# Shaping a nanobody interface on a Clostridium transcriptional regulator

The surface this nanobody covers belongs to a phage-related transcriptional regulator from Clostridium. It is a patch of hydrophobic side chains carried on helices, with charged residues and loops alongside.

Target sequence: MLGENLKRIRKNKRMSTRELARECNMCNSIISNIESGKSKNPTIDTVKKLAKALNVSIDELVEL

Starting nanobody: EVQLVESGGGLVQPGGSLRLSCAASGFTIYEYHMSWVRQAPGKGLEWVAVILSGTNIIDYVDSVKGRFTISRDNAKKSLYLQMNSLRAEDTAVYYCARIKRGYTYDETLNIDVRGQGTLVTVSS

Numbering is sequential along each chain and follows no antibody scheme. Both chains have an Asp59.

At the start, binder Ile57 in CDR2 rests against target Asn41, Pro42, Ile44 and Val47. Binder Leu52 and Asp59 also meet target Ile44, binder Thr55 covers target Val62, and binder Asn56 makes a backbone hydrogen bond to target Asn41. In CDR1, Tyr30 lies against target Leu64 and His33 hydrogen-bonds to target Asp59. In CDR3, Gly102, Tyr103 and Tyr105 reach target Asp59, Ile58 and Lys48, respectively.

Each step changes the binder and is compared with the working design, the best one so far. All structures and outcomes here come from computation, and none has been measured in the laboratory.

## 1. His33Tyr/Asn56Lys

His33Tyr/Asn56Lys is predicted to be damaging. Binder His33 and Asn56 make hydrogen bonds to target Asp59 and Asn41, respectively, and the variant has no reliably modelled position on the target. Larger side chains may disturb these polar links, but the two changes cannot be judged separately.

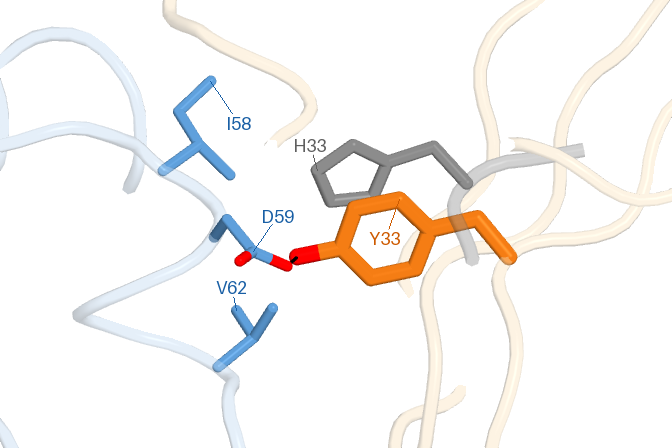
His33Tyr, with the old side chain in gray, the new one in orange, and target Ile58, Asp59 and Val62 in blue. In every panel, a dashed line is a polar contact in that particular model; only those that persist from model to model count as bonds in the text.

## 2. Tyr103Thr

Tyr103Thr is predicted to be advantageous and enters the working design. The tyrosine lies against target Ile58 and shares a backbone hydrogen bond with it, whereas threonine only grazes target Asp59. Binder Tyr30, Leu52 and Tyr105 also lose packing.

In exchange, binder Asn56 settles against target Asn41, and binder Asp59 forms a salt bridge with target Lys48. The smaller residue may let the nanobody shift into a position that suits CDR2.

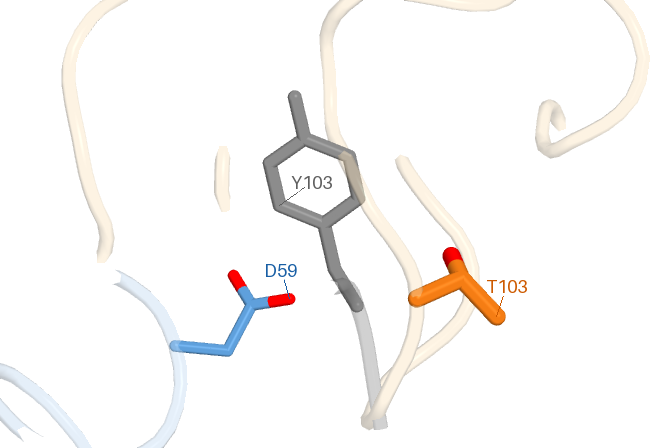
Tyr103Thr beside target Asp59, with the old binder superimposed on the new pose.

## 3. Asp59Ile/Thr104Asn

The predicted effect of Asp59Ile/Thr104Asn is strongly negative. Binder Asp59 touches target Ile44 and pairs with target Lys48, while binder Thr104 only brushes target Asp59. The variant cannot be placed with confidence. Loss of the charge pair is a plausible cause, though the second change may contribute.

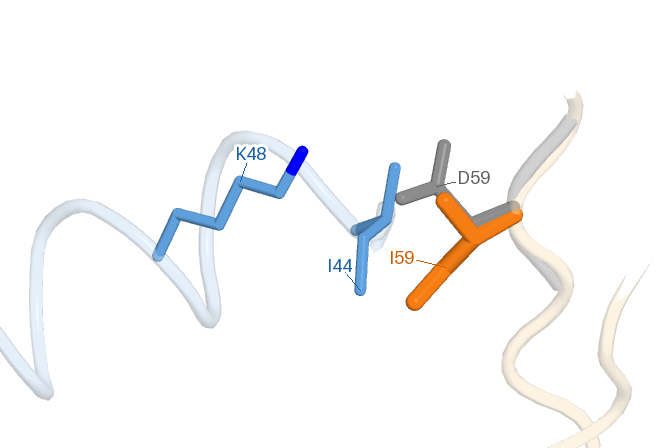
Asp59Ile near target Ile44 and Lys48, with the variant superimposed on the earlier pose.

## 4. Leu52Val/Ile57Tyr

Leu52Val/Ile57Tyr comes out far behind in the prediction. Binder Leu52 makes only glancing contact with target Ile44, Ile58 and Val62, while binder Ile57 fits against target Asn41, Pro42, Ile44 and Val47. No dependable arrangement emerges for the variant. Tyrosine may be too bulky for that niche, but its effect is not isolated.

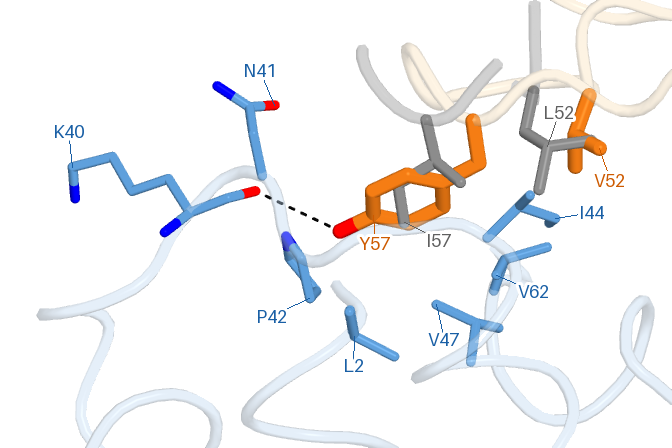
Ile57Tyr and Leu52Val with target residues including Asn41, Pro42, Ile44, Val47 and Val62.

## 5. Asp59Leu

Asp59Leu alone is computed to be highly unfavorable. Leucine might seem a good neighbor for target Ile44, but it cannot replace the aspartate's salt bridge with target Lys48, and the binder's placement becomes uncertain. This suggests that the charge pair matters more here than extra hydrophobic surface.

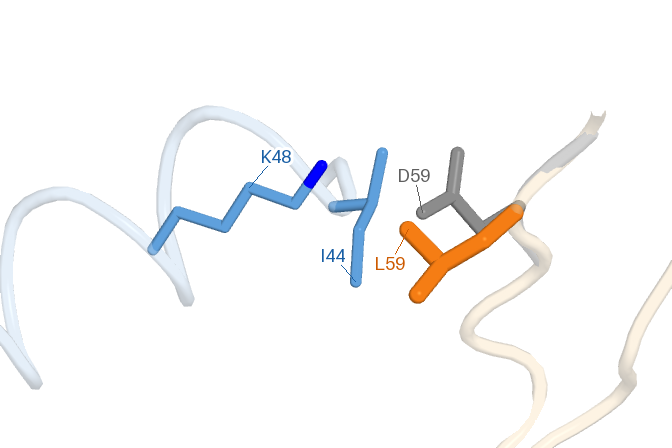
Asp59Leu near target Ile44 and Lys48, with the variant overlaid on the earlier pose.

## 6. Thr55Leu/Gly102Tyr

Thr55Leu/Gly102Tyr is expected to hurt badly. Binder Thr55 sits against target Val62, and binder Gly102 just reaches target Asp59. Both replacements add bulk, which may crowd the interface. The modelled complex is too uncertain to show new contacts or to apportion the loss.

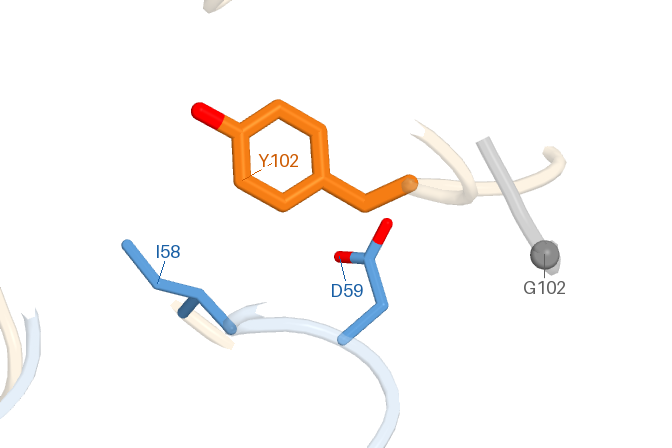
Gly102Tyr near target Ile58 and Asp59, with the variant overlaid on the earlier pose.

## 7. Ser53Trp

For Ser53Trp, the predicted effect is negative. The small binder serine lightly touches target Val62, and with tryptophan there is no trustworthy placement. A large, rigid ring may be hard to accommodate beside the target's C-terminal end.

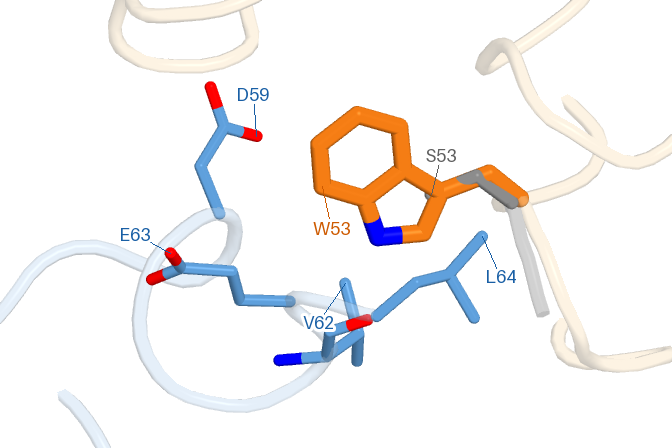
Ser53Trp with target Asp59, Val62, Glu63 and Leu64.

## 8. Asp59Trp

Asp59Trp is predicted to be severely damaging. The binder gives up the acid that lies against target Ile44 and pairs with target Lys48, and its position is left unresolved. Like leucine, tryptophan offers no negative charge to the lysine, which probably contributes to the loss.

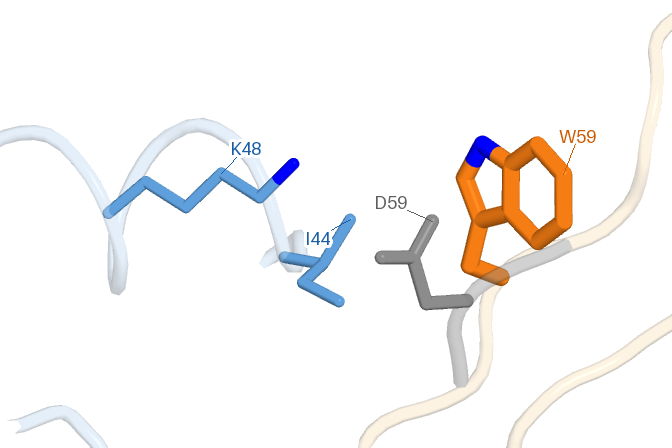
Asp59Trp with target Ile44 and Lys48.

## 9. Asp59Glu

Asp59Glu comes out behind in the prediction. Glutamate keeps the charge and the contact with target Ile44, yet the salt bridge to target Lys48 disappears. Binder Tyr30 and Leu52 regain packing on target Leu64 and Ile44, while binder Asn56 loses its packing on target Asn41. Charge alone appears insufficient, since one extra methylene can put the carboxylate out of position.

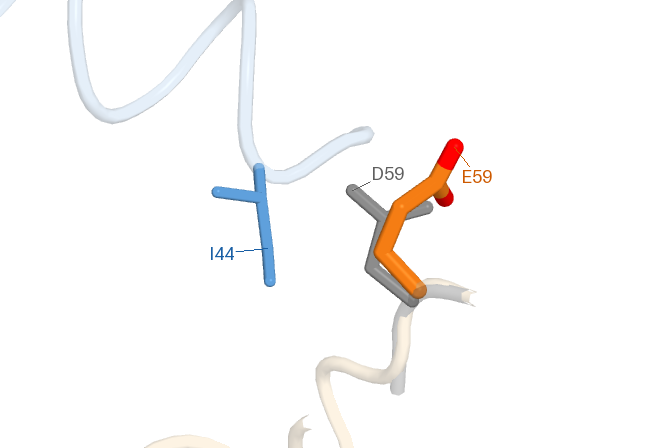
Asp59Glu beside target Ile44, with the old binder superimposed on the new pose.

## 10. Thr55His

Thr55His is computed to be favorable and is carried forward. Threonine packs only against target Val62. Histidine keeps that contact, extends to target Met1 and Leu2, and hydrogen-bonds to the Leu2 backbone. Binder Leu52 also closes onto target Val62. The gain plausibly comes from a ring that offers both a packing surface and a polar nitrogen.

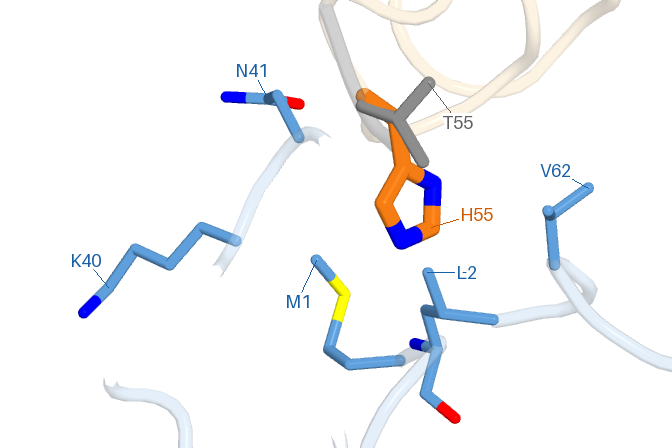
Thr55His with target Met1, Leu2, Lys40, Asn41 and Val62.

## 11. Ser53Lys/His55Thr

Ser53Lys/His55Thr comes out far ahead in the prediction and becomes the working design. Where serine only skims target Val62, binder Lys53 lies along target Val62 and Glu63 and forms salt bridges with target Asp59 and Glu63. The return to binder Thr55 gives up the contacts with target Met1 and Leu2, and binder Leu52 loosens from target Val62.

This design differs from that of step 2 only by Ser53Lys, so the gain over that design belongs to lysine. Its flexible hydrocarbon stem and positive tip seem well matched to a valine with acids nearby.

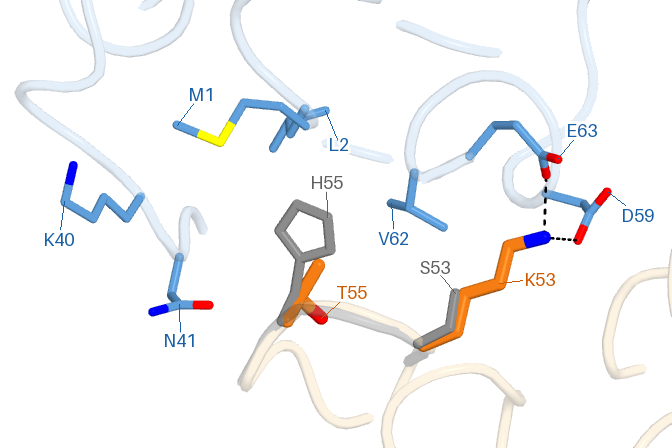
His55Thr and Ser53Lys with target residues including Met1, Leu2, Asp59, Val62 and Glu63.

## 12. Ile57Val/Asp59Tyr

Ile57Val/Asp59Tyr has a large negative predicted effect. Valine shortens the binder side chain that reaches target Ile44 and Val47, and tyrosine removes the acidic partner of target Lys48. Either could be responsible, and the variant yields no reliable complex in which to examine them.

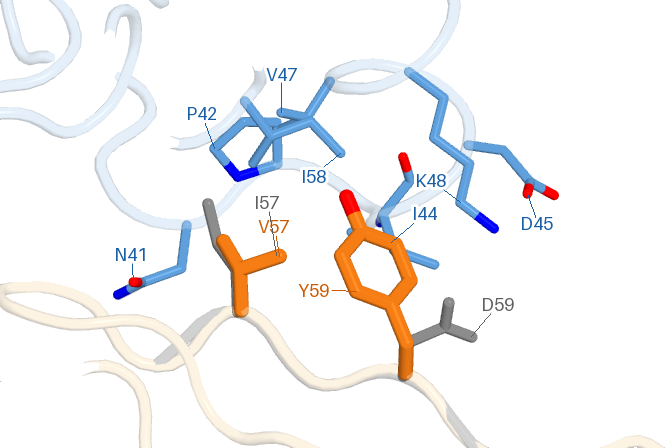
Asp59Tyr and Ile57Val overlaid on the earlier pose, with target residues including Pro42, Ile44, Val47 and Lys48.

## 13. Asp59Trp

Asp59Trp, now alongside binder Lys53, is again computed to be very unfavorable. This time the contacts can be read: tryptophan rests on target Ile44, but the salt bridge to target Lys48 is gone. Binder Leu52 and Tyr105 also gain packing on target Ile44, which apparently does not compensate.

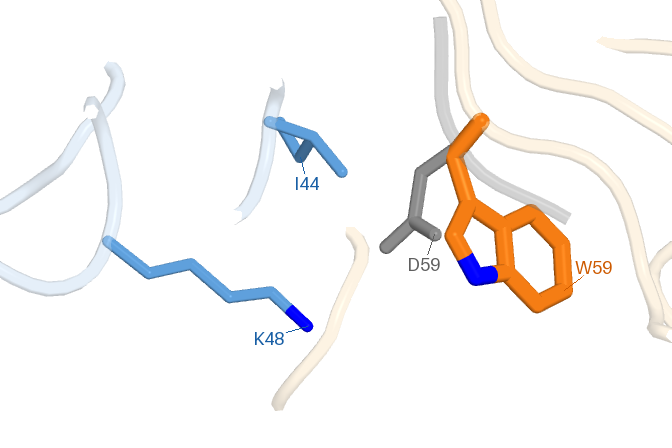
Asp59Trp beside target Ile44 and Lys48.

## 14. Ile57Thr

Ile57Thr is expected to hurt substantially. Threonine keeps contact with target Ile44 and adds a hydrogen bond to the backbone of target Pro42, but it loses the isoleucine's packing against target Asn41, Pro42 and Val47. Filling this niche with a well-fitted nonpolar group seems worth more than the new polar bond.

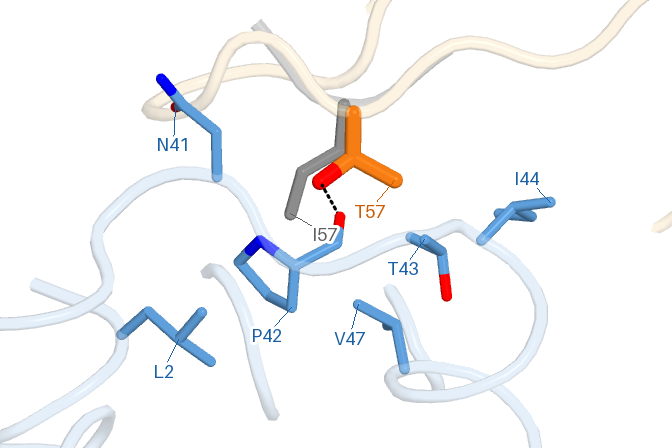
Ile57Thr with target residues including Asn41, Pro42, Ile44 and Val47.

## 15. His33Arg

His33Arg is predicted to be highly damaging. Histidine hydrogen-bonds to target Asp59, whereas arginine finds no lasting target contact despite its complementary charge. Binder Lys53 loses its bridge to target Asp59 and its packing on target Val62, and binder Glu31 loses packing on target Leu64. Binder Tyr105 gains contacts with target Ile44 and Asp59. A second long cation may unsettle the arrangement around binder Lys53.

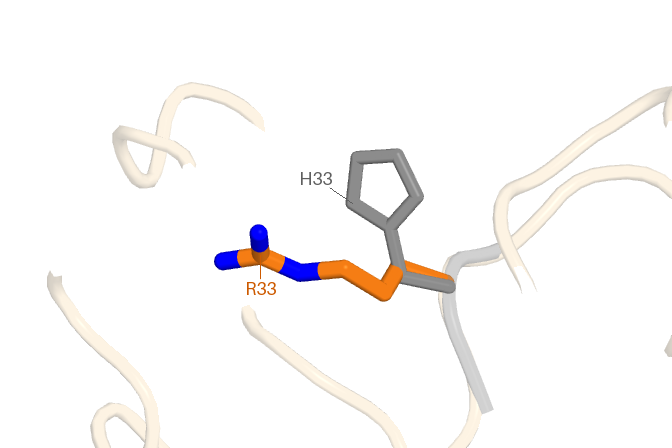
His33Arg, with the old binder superimposed on the new pose and no target residue close enough to draw.

## 16. Tyr105Met

Tyr105Met falls far behind in the prediction. The tyrosine only skirts target Ile44, Lys48 and Ile58, while methionine packs against Ile58, and binder Tyr30, Leu52 and Gly102 gain contacts. However, binder Ile57 loses its packing on target Val47, and binder Asp59 loses its bridge to target Lys48. The tyrosine may therefore act indirectly, supporting the position in which CDR2 fits.

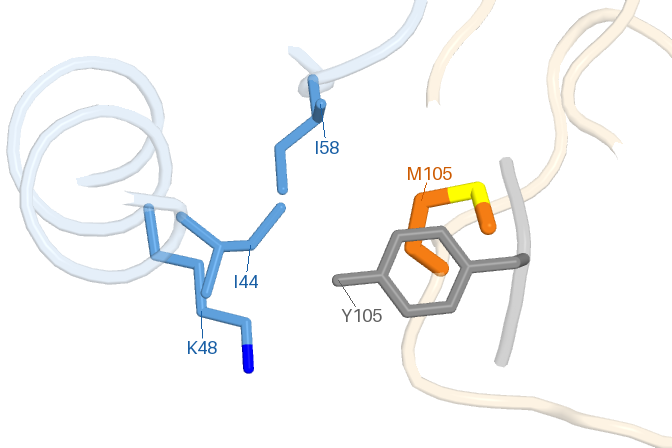
Tyr105Met with target Ile44, Lys48 and Ile58.

## 17. Gly102Tyr

On its own, Gly102Tyr has a strongly negative predicted effect. Glycine makes only faint contact with target Asp59, while tyrosine lies against target Ile58 and makes a backbone hydrogen bond to target Asp59. These contacts do not explain the loss. One possibility is that CDR3 needs the backbone freedom of glycine.

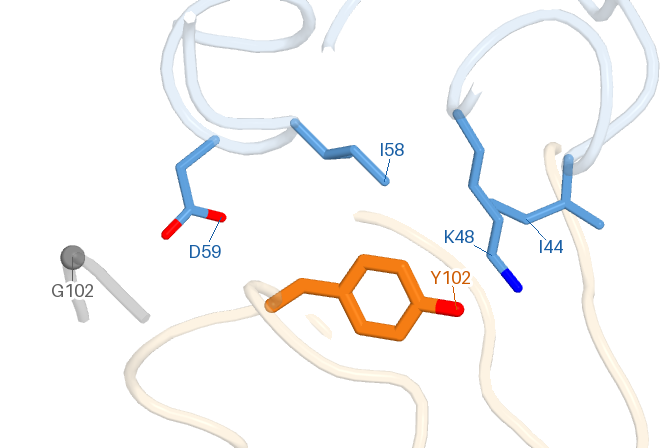
Gly102Tyr with target Ile44, Lys48, Ile58 and Asp59, the old binder overlaid on the new pose.

## 18. Gly102Arg

Gly102Arg is computed to be strongly unfavorable. The glycine's light touch on target Asp59 becomes a hydrogen bond between backbones, and binder Tyr105 gains packing on target Lys48. The arginine, however, brings its positive charge close to that lysine. Repulsion may add to the cost, but neutral tyrosine also fares badly, which points to the loss of glycine itself.

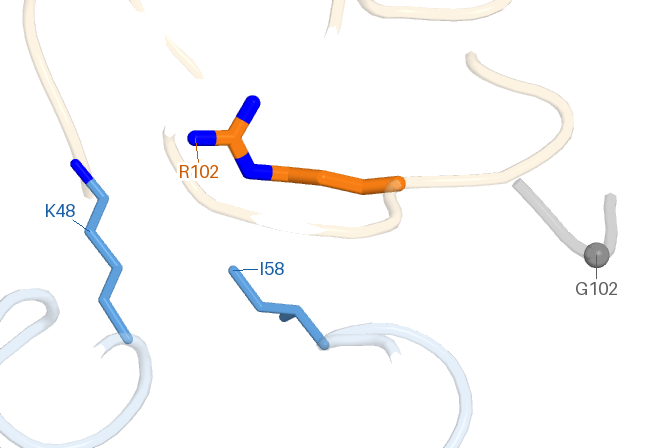
Gly102Arg near target Lys48 and Ile58, with the old binder overlaid on the new pose.

## What the predictions favor on this target

The best design is the one from step 11. It carries Ser53Lys and Tyr103Thr, comes out far ahead of the start in the prediction, and has a confidently modelled interface.

Final nanobody: EVQLVESGGGLVQPGGSLRLSCAASGFTIYEYHMSWVRQAPGKGLEWVAVILKGTNIIDYVDSVKGRFTISRDNAKKSLYLQMNSLRAEDTAVYYCARIKRGTTYDETLNIDVRGQGTLVTVSS

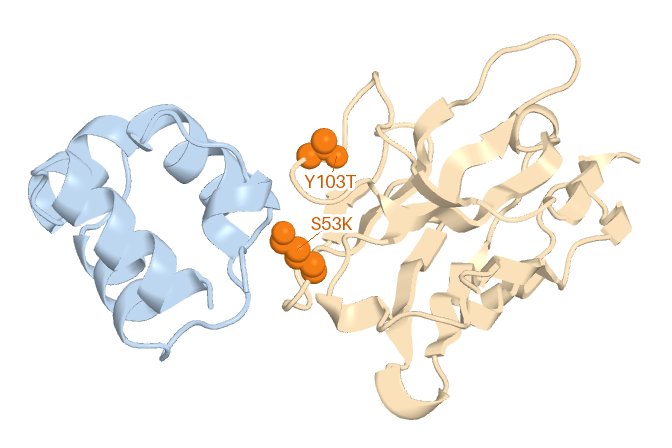
The final complex, with the target in pale blue, the binder in pale orange and the side chains that differ from the start as orange spheres.

The predictions favor a hydrophobic center flanked by well-placed charges, mostly supplied by CDR2. Binder position 57 prefers isoleucine against target Pro42, Ile44 and Val47. Binder position 59 prefers the short acid, aspartate, paired with target Lys48, and position 53 benefits from a lysine that reaches target Asp59 and Glu63.

Around them, binder His33 hydrogen-bonds to target Asp59, while binder Glu31, Thr55 and Asn56 meet target Leu64, Val62 and Asn41, respectively. Histidine at binder position 55 is favored alongside Ser53 but is untested with Lys53. In CDR3, the predictions prefer glycine at 102, the smaller threonine at 103 and tyrosine at 105.

On the binder, they argue against replacing Asp59, even with glutamate, and against threonine at 57, tryptophan at 53, arginine at 33 and bulky residues at 102. Added contacts are not expected to help when they come at the expense of the central packing or the salt bridges beside it.